# Mutating a nanobody against a flavin reductase-like protein

A serine on a short loop between two strands stood at the centre of the binding site, touched by both CDR1 and CDR3 of a nanobody. It belonged to the target, a flavin reductase like domain-containing protein from Hyphomonadaceae.

Target sequence: MNIEKSNQSGFDSRAYRDALGCFGTGVCLVAADDANGKPRAITVNSFSSVSLHPPIILWSIDSQSDRYNLFTESELFSVNVLPASDAEVSTHFARYVEAELKGEQLARDSNGVPVYTGALAQFVCRTSWRQKAGDHVVIFGDVIGFNSRDGDALGFFRGNYTSHSIPDLK

Starting nanobody: QVQLVESGGGLVQAGGSLRLSCAASGFTFSETGIAWYRQAPGKEREWVAAIGRSGSTIKYADSVKGRFTISRDNAKNTVYLQMNSLKPEDTAVYYCYVTFSGEYWGQGTQVTVSA

Structure prediction before any mutation:
Amino acid sequence: MNIEKSNQSGFDSRAYRDALGCFGTGVCLVAADDANGKPRAITVNSFSSVSLHPPIILWSIDSQSDRYNLFTESELFSVNVLPASDAEVSTHFARYVEAELKGEQLARDSNGVPVYTGALAQFVCRTSWRQKAGDHVVIFGDVIGFNSRDGDALGFFRGNYTSHSIPDLK
Amino acid sequence: QVQLVESGGGLVQAGGSLRLSCAASGFTFSETGIAWYRQAPGKEREWVAAIGRSGSTIKYADSVKGRFTISRDNAKNTVYLQMNSLKPEDTAVYYCYVTFSGEYWGQGTQVTVSA
């Protein structure tokens, strides 16, 4: 049997992650109510727009994530683009399993979906479709509402936080 | 243009009932969730209830569960908030709210609950 088939890439894991890190991203919170109605969130940088007509986005979650069941079972969720000032918010929702949006961080859209009040943009989504892709599940969302505001965005580049400034152009 | 027009507010005694209406236009009503918020004098706006496009996804703030009922009539492009067992703390301006291409608020309707 060819054991190398399960490891056929032979990639140095660190070198591969470093190469992936050359693609700068934004940072988002994905939020949904858990089974008890508590608004939970997770930090991701896997957000992408997919379609304008109809409006579709995607993101992905690790199959071994402690919040995997929450987000793969949710009918409704929000994607919340983080402003440059929210590196600590990003770290919090990346690390803490039972992290909950609370107090002044929590609002709800017109569908009752939890959203992050500090976000530059909020995309409220109905889960459309899920696709397993290796060690992740890709989650597609039909966008049913959105809003945005001005501000600098939190970035992630080469494994570090950075920012995306509003351009000062002519 | 998205338009949201609330009605049905008024003065009522504690323990009484009111039904608020929100007439909506300028968006695909049947595909859009609609929420109620309220704002008491000197307070921030507070989410009250939301109803999804199908009417099957309904959520309430803890402070109103069991007393308020949200419903919708897609044929009339209208959302209702039936408010029973009213308390003085329910006194507020009630706003209809939608997120569609941005955030949209109605003008509000005043509800006053006297002791």
């Amino acid at each position: 049997m060819n054991i190398e088939k399960s490891n056929q890439s032979g990639f140095d894991s660190r070198a591969y992650r470093d190469a992936l890190g050359c693609f700068g991203t934004g940072v988002c919170l994905v939020a949904a109510d858990d089974a008890n109605g508590k608004p939970r969130a997770i930090t991701v940088n896997s957000f992408s727009s997919v379609s304008l007509h109809p409006p579709i986005i995607l993101w992905s979650i690790d199959s071994q994530s402690d919040r995997y069941n929450l987000f793969t079972e949710s009918e409704l969720f929000s994607v919340n683009v983080l402003p440059a000032s929210d590196a600590e918010v990003s770290t919090h929702f990346a690390r803490y399993v039972e992290a909950e949006l609370k107090g002044e961080q929590l609002a709800r859209d017109s569908n009752g979906v939890p959203v992050y009040t500090g976000a530059l943009a909020q995309f409220v989504c109905r889960t459309s479709w899920r696709q397993k892709a290796g060690d992740h599940v890709v989650i597609f969302g039909d966008v049913i509402g959105f809003n945005s505001r001005d501000g600098d965005a939190l970035g992630f580049f080469r494994g570090n936080y950075t920012s995306h400034s509003i351009p000062d152009l002519k | 243009q998205v338009q949201l027009v609330e009605s049905g507010g008024g003065l009522v005694q504690a323990g009484g009932s009111l039904r608020l209406s929100c007439a909506a236009s300028g968006f695909t009503f049947s595909e859009t969730g609609i929420a109620w918020y309220r704002q008491a004098p000197g307070k921030e706006r507070e989410w009250v209830a939301a109803i999804g496009r199908s009417g099957s996804t309904i959520k309430y703030a803890d402070s109103v569960k069991g007393r308020f009922t949200i419903s919708r009539d897609n044929a009339k492009n209208t959302v209702y908030l039936q408010m029973n067992s009213l308390k003085p703390e329910d006194t507020a301006v009630y706003y209809c709210y939608v997120t569609f291409s941005g955030e949209y608020w109605g003008q509000g309707t005043q509800v006053t609950v006297s002791a």

All structures and binding outcomes described here were computed, not measured. Numbering runs sequentially along each chain, without an antibody scheme.

That serine, Ser110, and its neighbour Asn111 accepted or donated hydrogen bonds to the binder's CDR1 backbone. The CDR3 backbone paired with target Phe146, and binder Lys59 formed a salt bridge with target Asp33. Each mutant was made from, and compared with, the best nanobody so far, called the incumbent.

## I34T and V98T

The predicted effect of I34T in CDR1 with V98T in CDR3 was strongly negative. Binder Ile34 had bonded backbone to backbone with target Ser110, which Val98 only grazed. The mutant could not be placed reliably on the target. Two polar substitutions may have disturbed the packing beneath the loops.

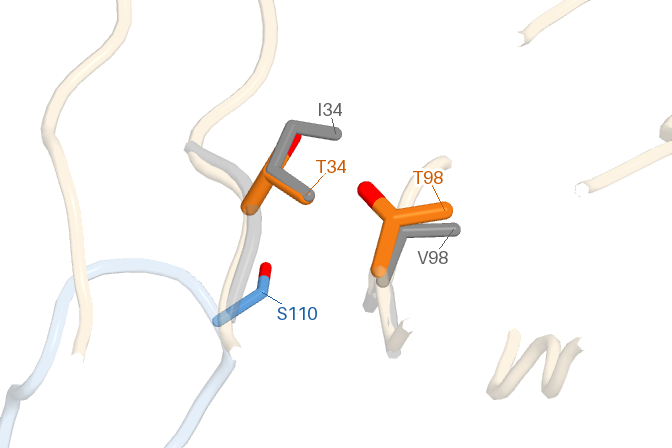
I34T and V98T overlaid on the earlier pose near target Ser110, with old side chains gray, new ones orange and target residues blue. The close-ups each come from a single predicted structure, whose polar contacts are dashed; the text counts only contacts that most of the models share.

## Y97K

Y97K in CDR3 was predicted to diminish binding sharply. The tyrosine had rested against target Asp109 and Ser110, and no dependable pose emerged without it. A lysine might seem suited to a nearby aspartate, but its flexible chain apparently could not replace the broad ring.

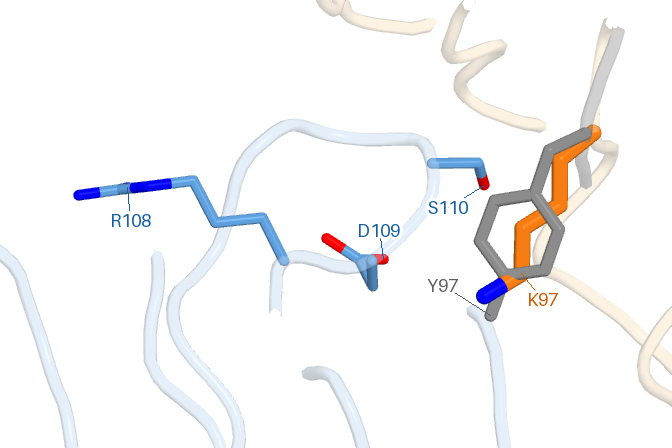
Y97K overlaid on the earlier pose, with target Arg108, Asp109 and Ser110.

## I34M and G52I

Combining I34M with G52I in CDR2 gave a mutant far superior by the score, and it became the incumbent. Binder Met34 kept the backbone bond to target Ser110, while Ile52 packed against target Asn111, which glycine had scarcely reached. Filling that space plausibly helped, although the two contributions were not separated.

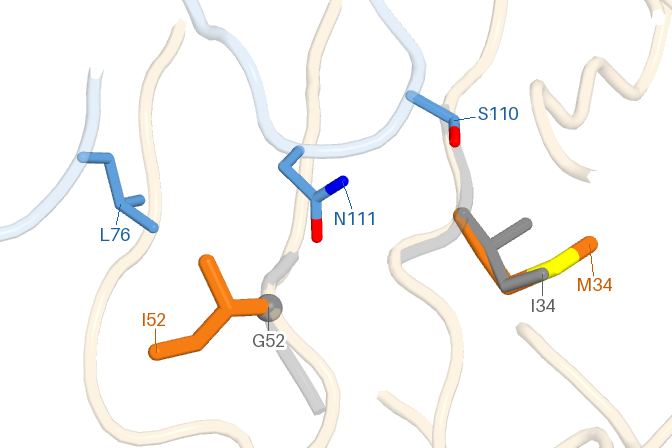
I34M and G52I with target Leu76, Ser110 and Asn111.

## M34T and S101F

M34T with S101F in CDR3 had a large negative predicted effect. Binder Met34 had bonded to target Ser110, and binder Ser101 had lain against target Phe146. The mutant's placement was uncertain, so either a poorly supported CDR1 or a crowded CDR3 could have been responsible.

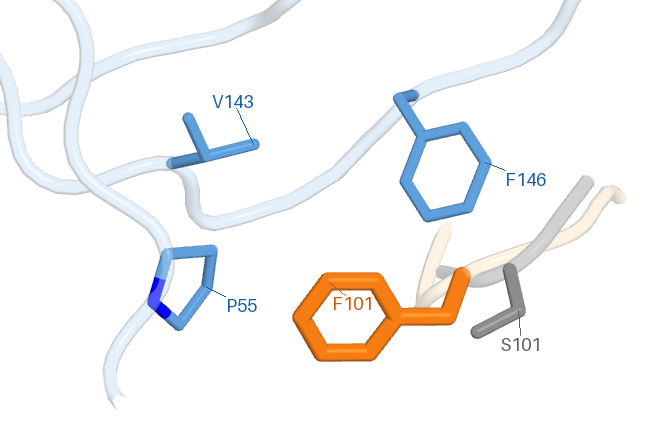
S101F with target Pro55, Val143 and Phe146.

## Y97N and F100L

The CDR3 mutant carrying Y97N and F100L was far inferior by the score. It gave up the ring that covered target Asp109 and Ser110 and altered a residue whose backbone paired with target Phe146. No trustworthy pose showed what replaced those contacts.

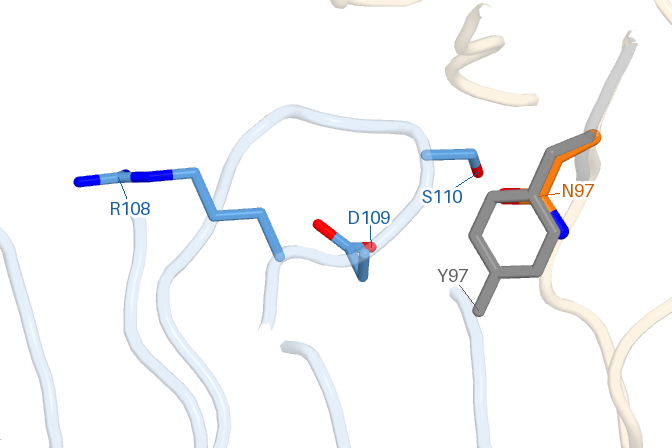
Y97N overlaid on the earlier pose, with target Arg108, Asp109 and Ser110.

## F100Y and S101G

Together, F100Y and S101G were predicted to diminish binding greatly. The backbone bond to target Phe146 moved from binder position 100 to Gly101, leaving Tyr100 in marginal contact. Binder Thr99 gained a hydrogen bond to target Ser110 but left target Gly145. This suggested that CDR3 had slipped along the strand, perhaps through glycine's flexibility.

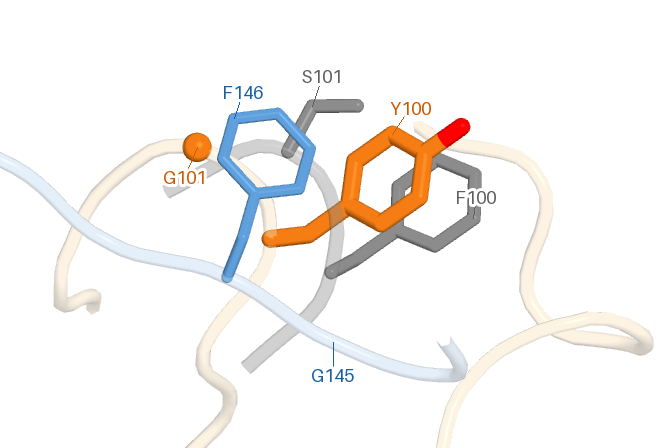
F100Y and S101G with target Gly145 and Phe146.

## T57I

T57I in CDR2 was predicted to boost binding and was carried forward. Threonine had made no lasting contact, whereas isoleucine brushed target Glu75 and Leu76, probably offering the leucine a more suitable nonpolar neighbour. Elsewhere, binder Thr99 exchanged its packing on target Gly145 for hydrogen bonds to target Asp109 and Ser110, which may also have helped.

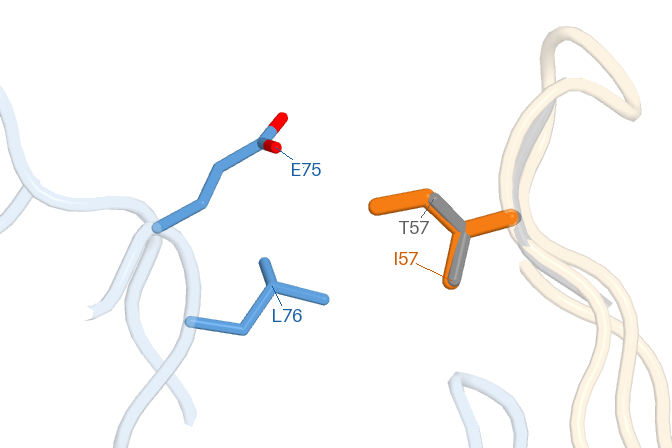
T57I with target Glu75 and Leu76.

## G33A and I51G

For G33A in CDR1 with I51G in CDR2, the predicted effect was strongly negative. Binder Ala33 packed against target Asn111 but lacked glycine's backbone bond to it. Binder Gly51 gained a backbone bond to target Ser110 as Met34 lost its own. Bonds from binder Lys59 to target Gly112 and from binder Thr99 to target Asp109 also disappeared, suggesting that the target loop sat differently.

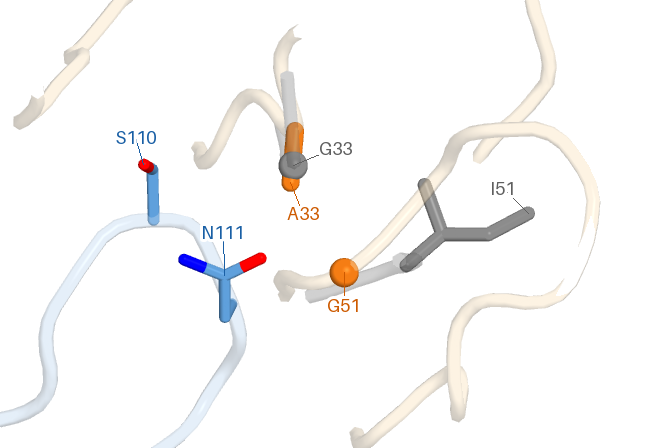
G33A and I51G with target Ser110 and Asn111.

## A35V and I52T

A35V with I52T proved much inferior by the score. Binder Ala35 had fitted against target Ser110, and binder Ile52 against target Asn111, but the mutant had no reliable pose. Valine may have crowded the serine, or threonine may have offered too little nonpolar surface.

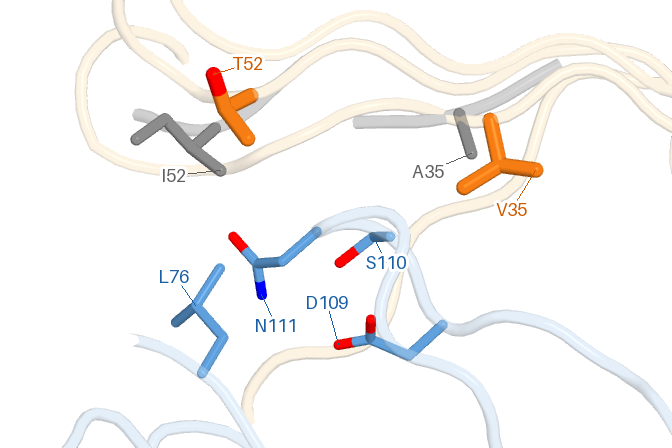
A35V and I52T with target Leu76, Asp109, Ser110 and Asn111.

## F100Q

The predicted effect of F100Q was neutral, and the incumbent stayed. Glutamine preserved the backbone bond to target Phe146, an interaction that needs no aromatic ring. Binder Thr99 lost hydrogen bonds to target Asp109 and Ser110, perhaps offset by its renewed packing on target Gly145 and that of binder Glu103 on target Asn147.

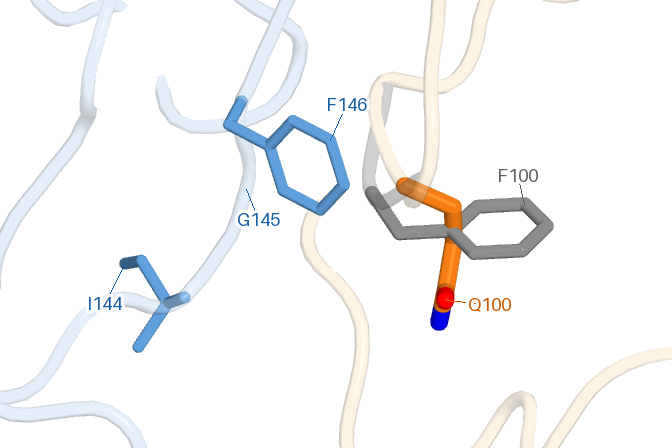
F100Q with target Ile144, Gly145 and Phe146.

## F100L and S101T

F100L with S101T was predicted to diminish binding. Binder positions 100 and 102 both lost their backbone bonds to target Phe146, which Thr101 only skimmed, and binder Thr99 lost its bond to target Asp109. Closer packing of binder Ile57 on target Glu75 and Leu76 apparently could not compensate for a loosened CDR3.

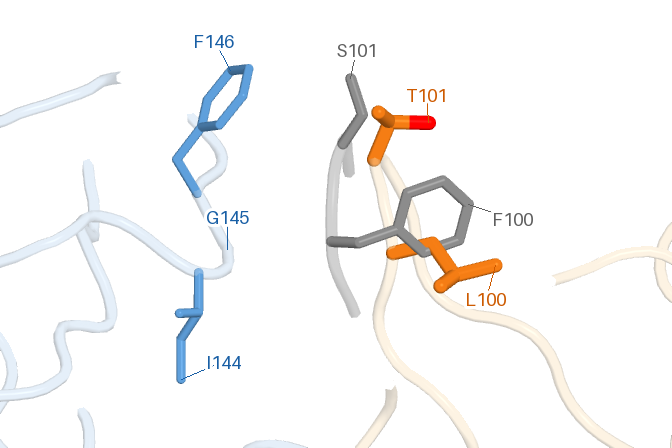
F100L and S101T with target Ile144, Gly145 and Phe146.

## G33D and S101G

A large negative predicted effect followed G33D with S101G. Binder Gly33 had lain against the target's Ser110 loop, and binder Ser101 against target Phe146. The new contacts could not be established, though a charged side chain beside that loop or a more mobile CDR3 could have been costly.

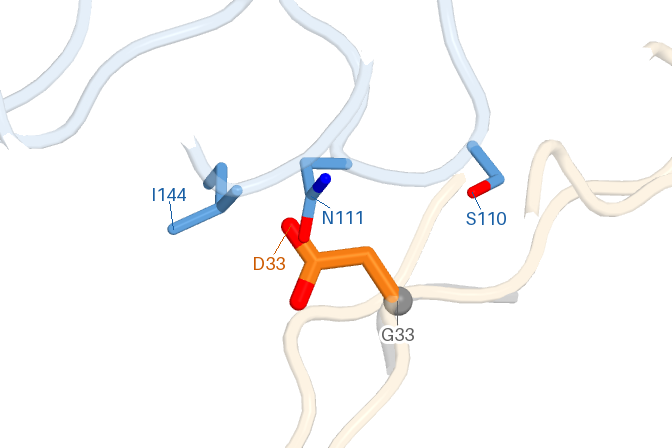
G33D overlaid on the earlier pose, with target Ser110, Asn111 and Ile144.

## G33A and S101G

Pairing G33A with S101G left the mutant far inferior by the score. The same contacts were at stake, and again no convincing pose formed. Charge at binder position 33 was therefore unnecessary for such a loss. Even a methyl group might have been too large, but the shared S101G could equally have explained both results.

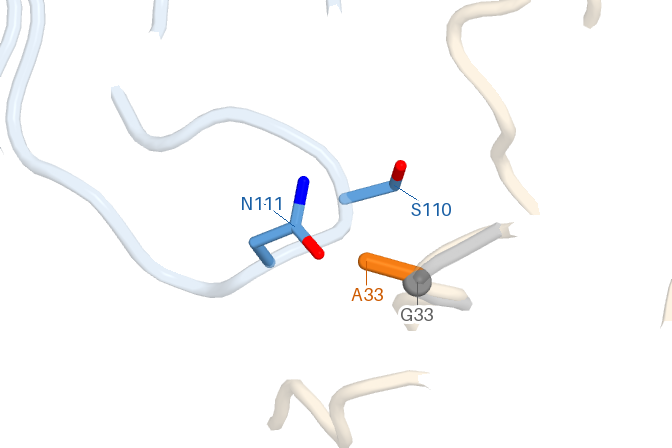
G33A overlaid on the earlier pose, with target Ser110 and Asn111.

## M34L

M34L alone was predicted to diminish binding severely. The backbone bond to target Ser110 survived, so the contacts did not explain the result. Unbranched methionine may have fitted the nanobody's interior better than leucine.

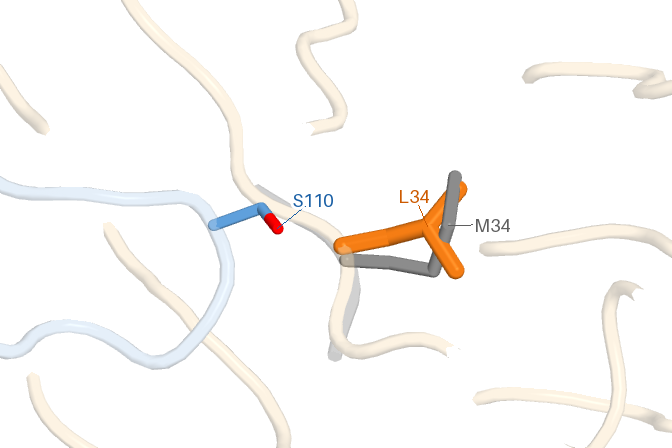
M34L with target Ser110.

## I52V and R53K

The predicted effect of I52V with R53K in CDR2 was positive, making this mutant the incumbent. Binder Val52 still covered target Asn111, and binder Lys53 still put a positive charge near target Arg126. The new contact was firmer packing of binder Ile57 on target Leu76. The smaller side chains may have let CDR2 settle closer, though neither could be credited alone.

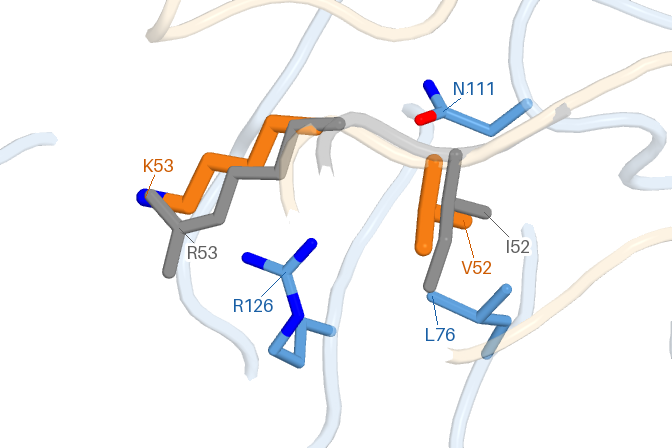
I52V and R53K with target Leu76, Asn111 and Arg126.

## I51K

By the score, I51K was far inferior. Both residues made only glancing contact with target Ser110, while binder Thr99 lost a hydrogen bond to that serine. This isoleucine usually faces a nanobody's core, so an inward-pointing charge may have disturbed the loops indirectly.

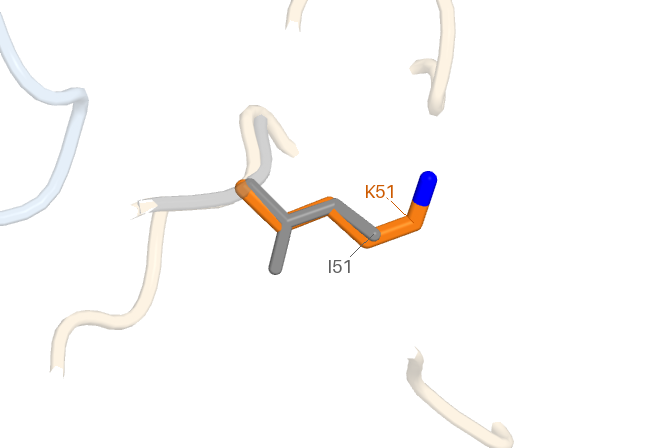
I51K, with no target residue near enough to be drawn.

## V52S and F100L

V52S with F100L had a strongly negative predicted effect. Binder Leu100 retained the backbone bond to target Phe146, but binder Ser52 hardly reached target Asn111. Hydrogen bonds from binder Lys59 to target Gly112 and from binder Thr99 to target Ser110 were lost, despite added CDR3 packing on target Gly145 and Asn147. The pattern suggested a looser hold on the target loop.

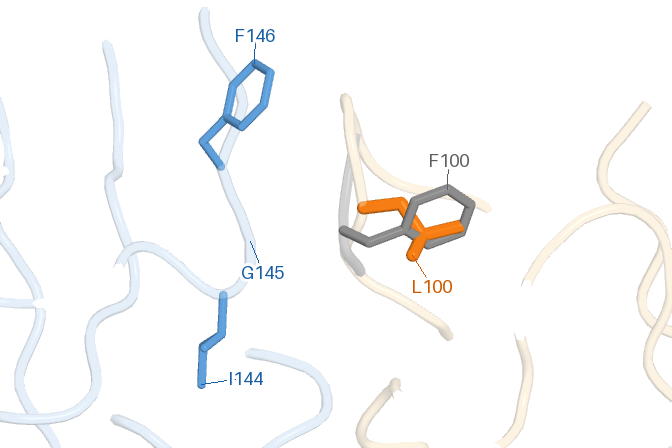
F100L with target Ile144, Gly145 and Phe146.

## Y97N

On its own, Y97N was predicted to diminish binding greatly. Without the ring against target Asp109 and Ser110, the mutant could not be positioned with confidence. This mutation was thus sufficient for a loss like the one seen when it accompanied F100L.

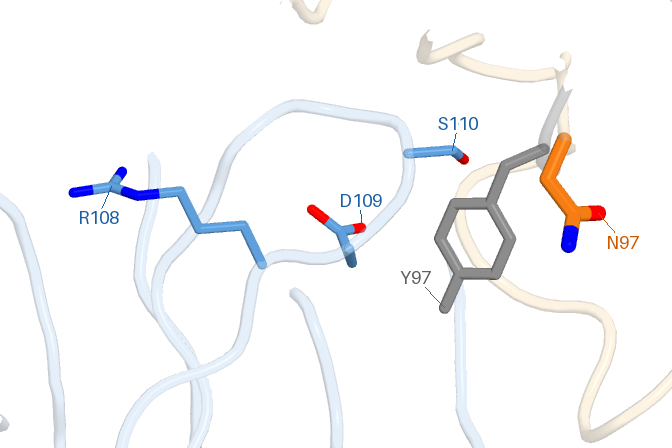
Y97N overlaid on the earlier pose, beside target Arg108, Asp109 and Ser110.

## The resulting design and what the target favored

The best design carried I34M, G52V, R53K and T57I. It was far superior to the start by the score, and its interface was modelled with confidence.

Final nanobody: QVQLVESGGGLVQAGGSLRLSCAASGFTFSETGMAWYRQAPGKEREWVAAIVKSGSIIKYADSVKGRFTISRDNAKNTVYLQMNSLKPEDTAVYYCYVTFSGEYWGQGTQVTVSA

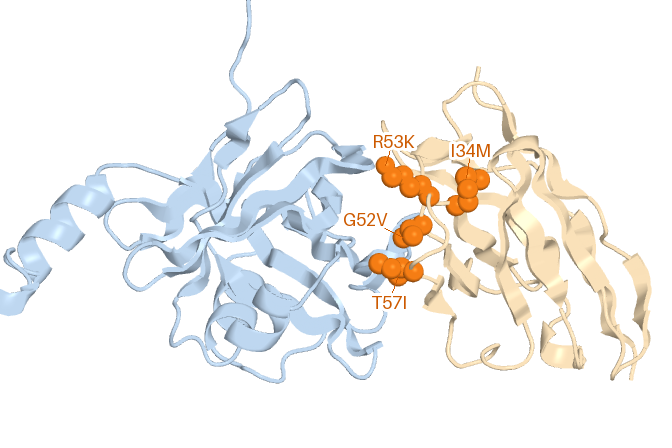
The whole final complex, with the target pale blue, the binder pale orange and the side chains changed from the start as orange spheres.

The predictions favored a binder that enclosed the target's Ser110 loop, using the backbone of Gly33 and Met34, a small Ala35, a hydrogen-bonding Thr99 and the ring of Tyr97. Single mutations supported keeping Tyr97, Met34 and Ile51, the last two probably as internal support.

In CDR2, they favored nonpolar side chains: valine or isoleucine at position 52 against target Asn111, though only paired mutations tested this, and isoleucine at 57 against target Leu76. In CDR3, they favored backbone pairing of positions 100 and 102 with target Phe146, with phenylalanine or glutamine at 100 and serine retained at 101. Binder Tyr37 and Trp47 on target Arg108, and binder Lys59 on target Asp33, remained in the interface but were never varied.

The changes to avoid, by prediction, were lysine or asparagine at binder position 97, leucine at 34 and lysine at 51. Every mutant that enlarged Gly33 or Ala35, replaced Ser101, or put a small polar residue at 34 or 52 also lost ground, although a second mutation always shared the possible blame.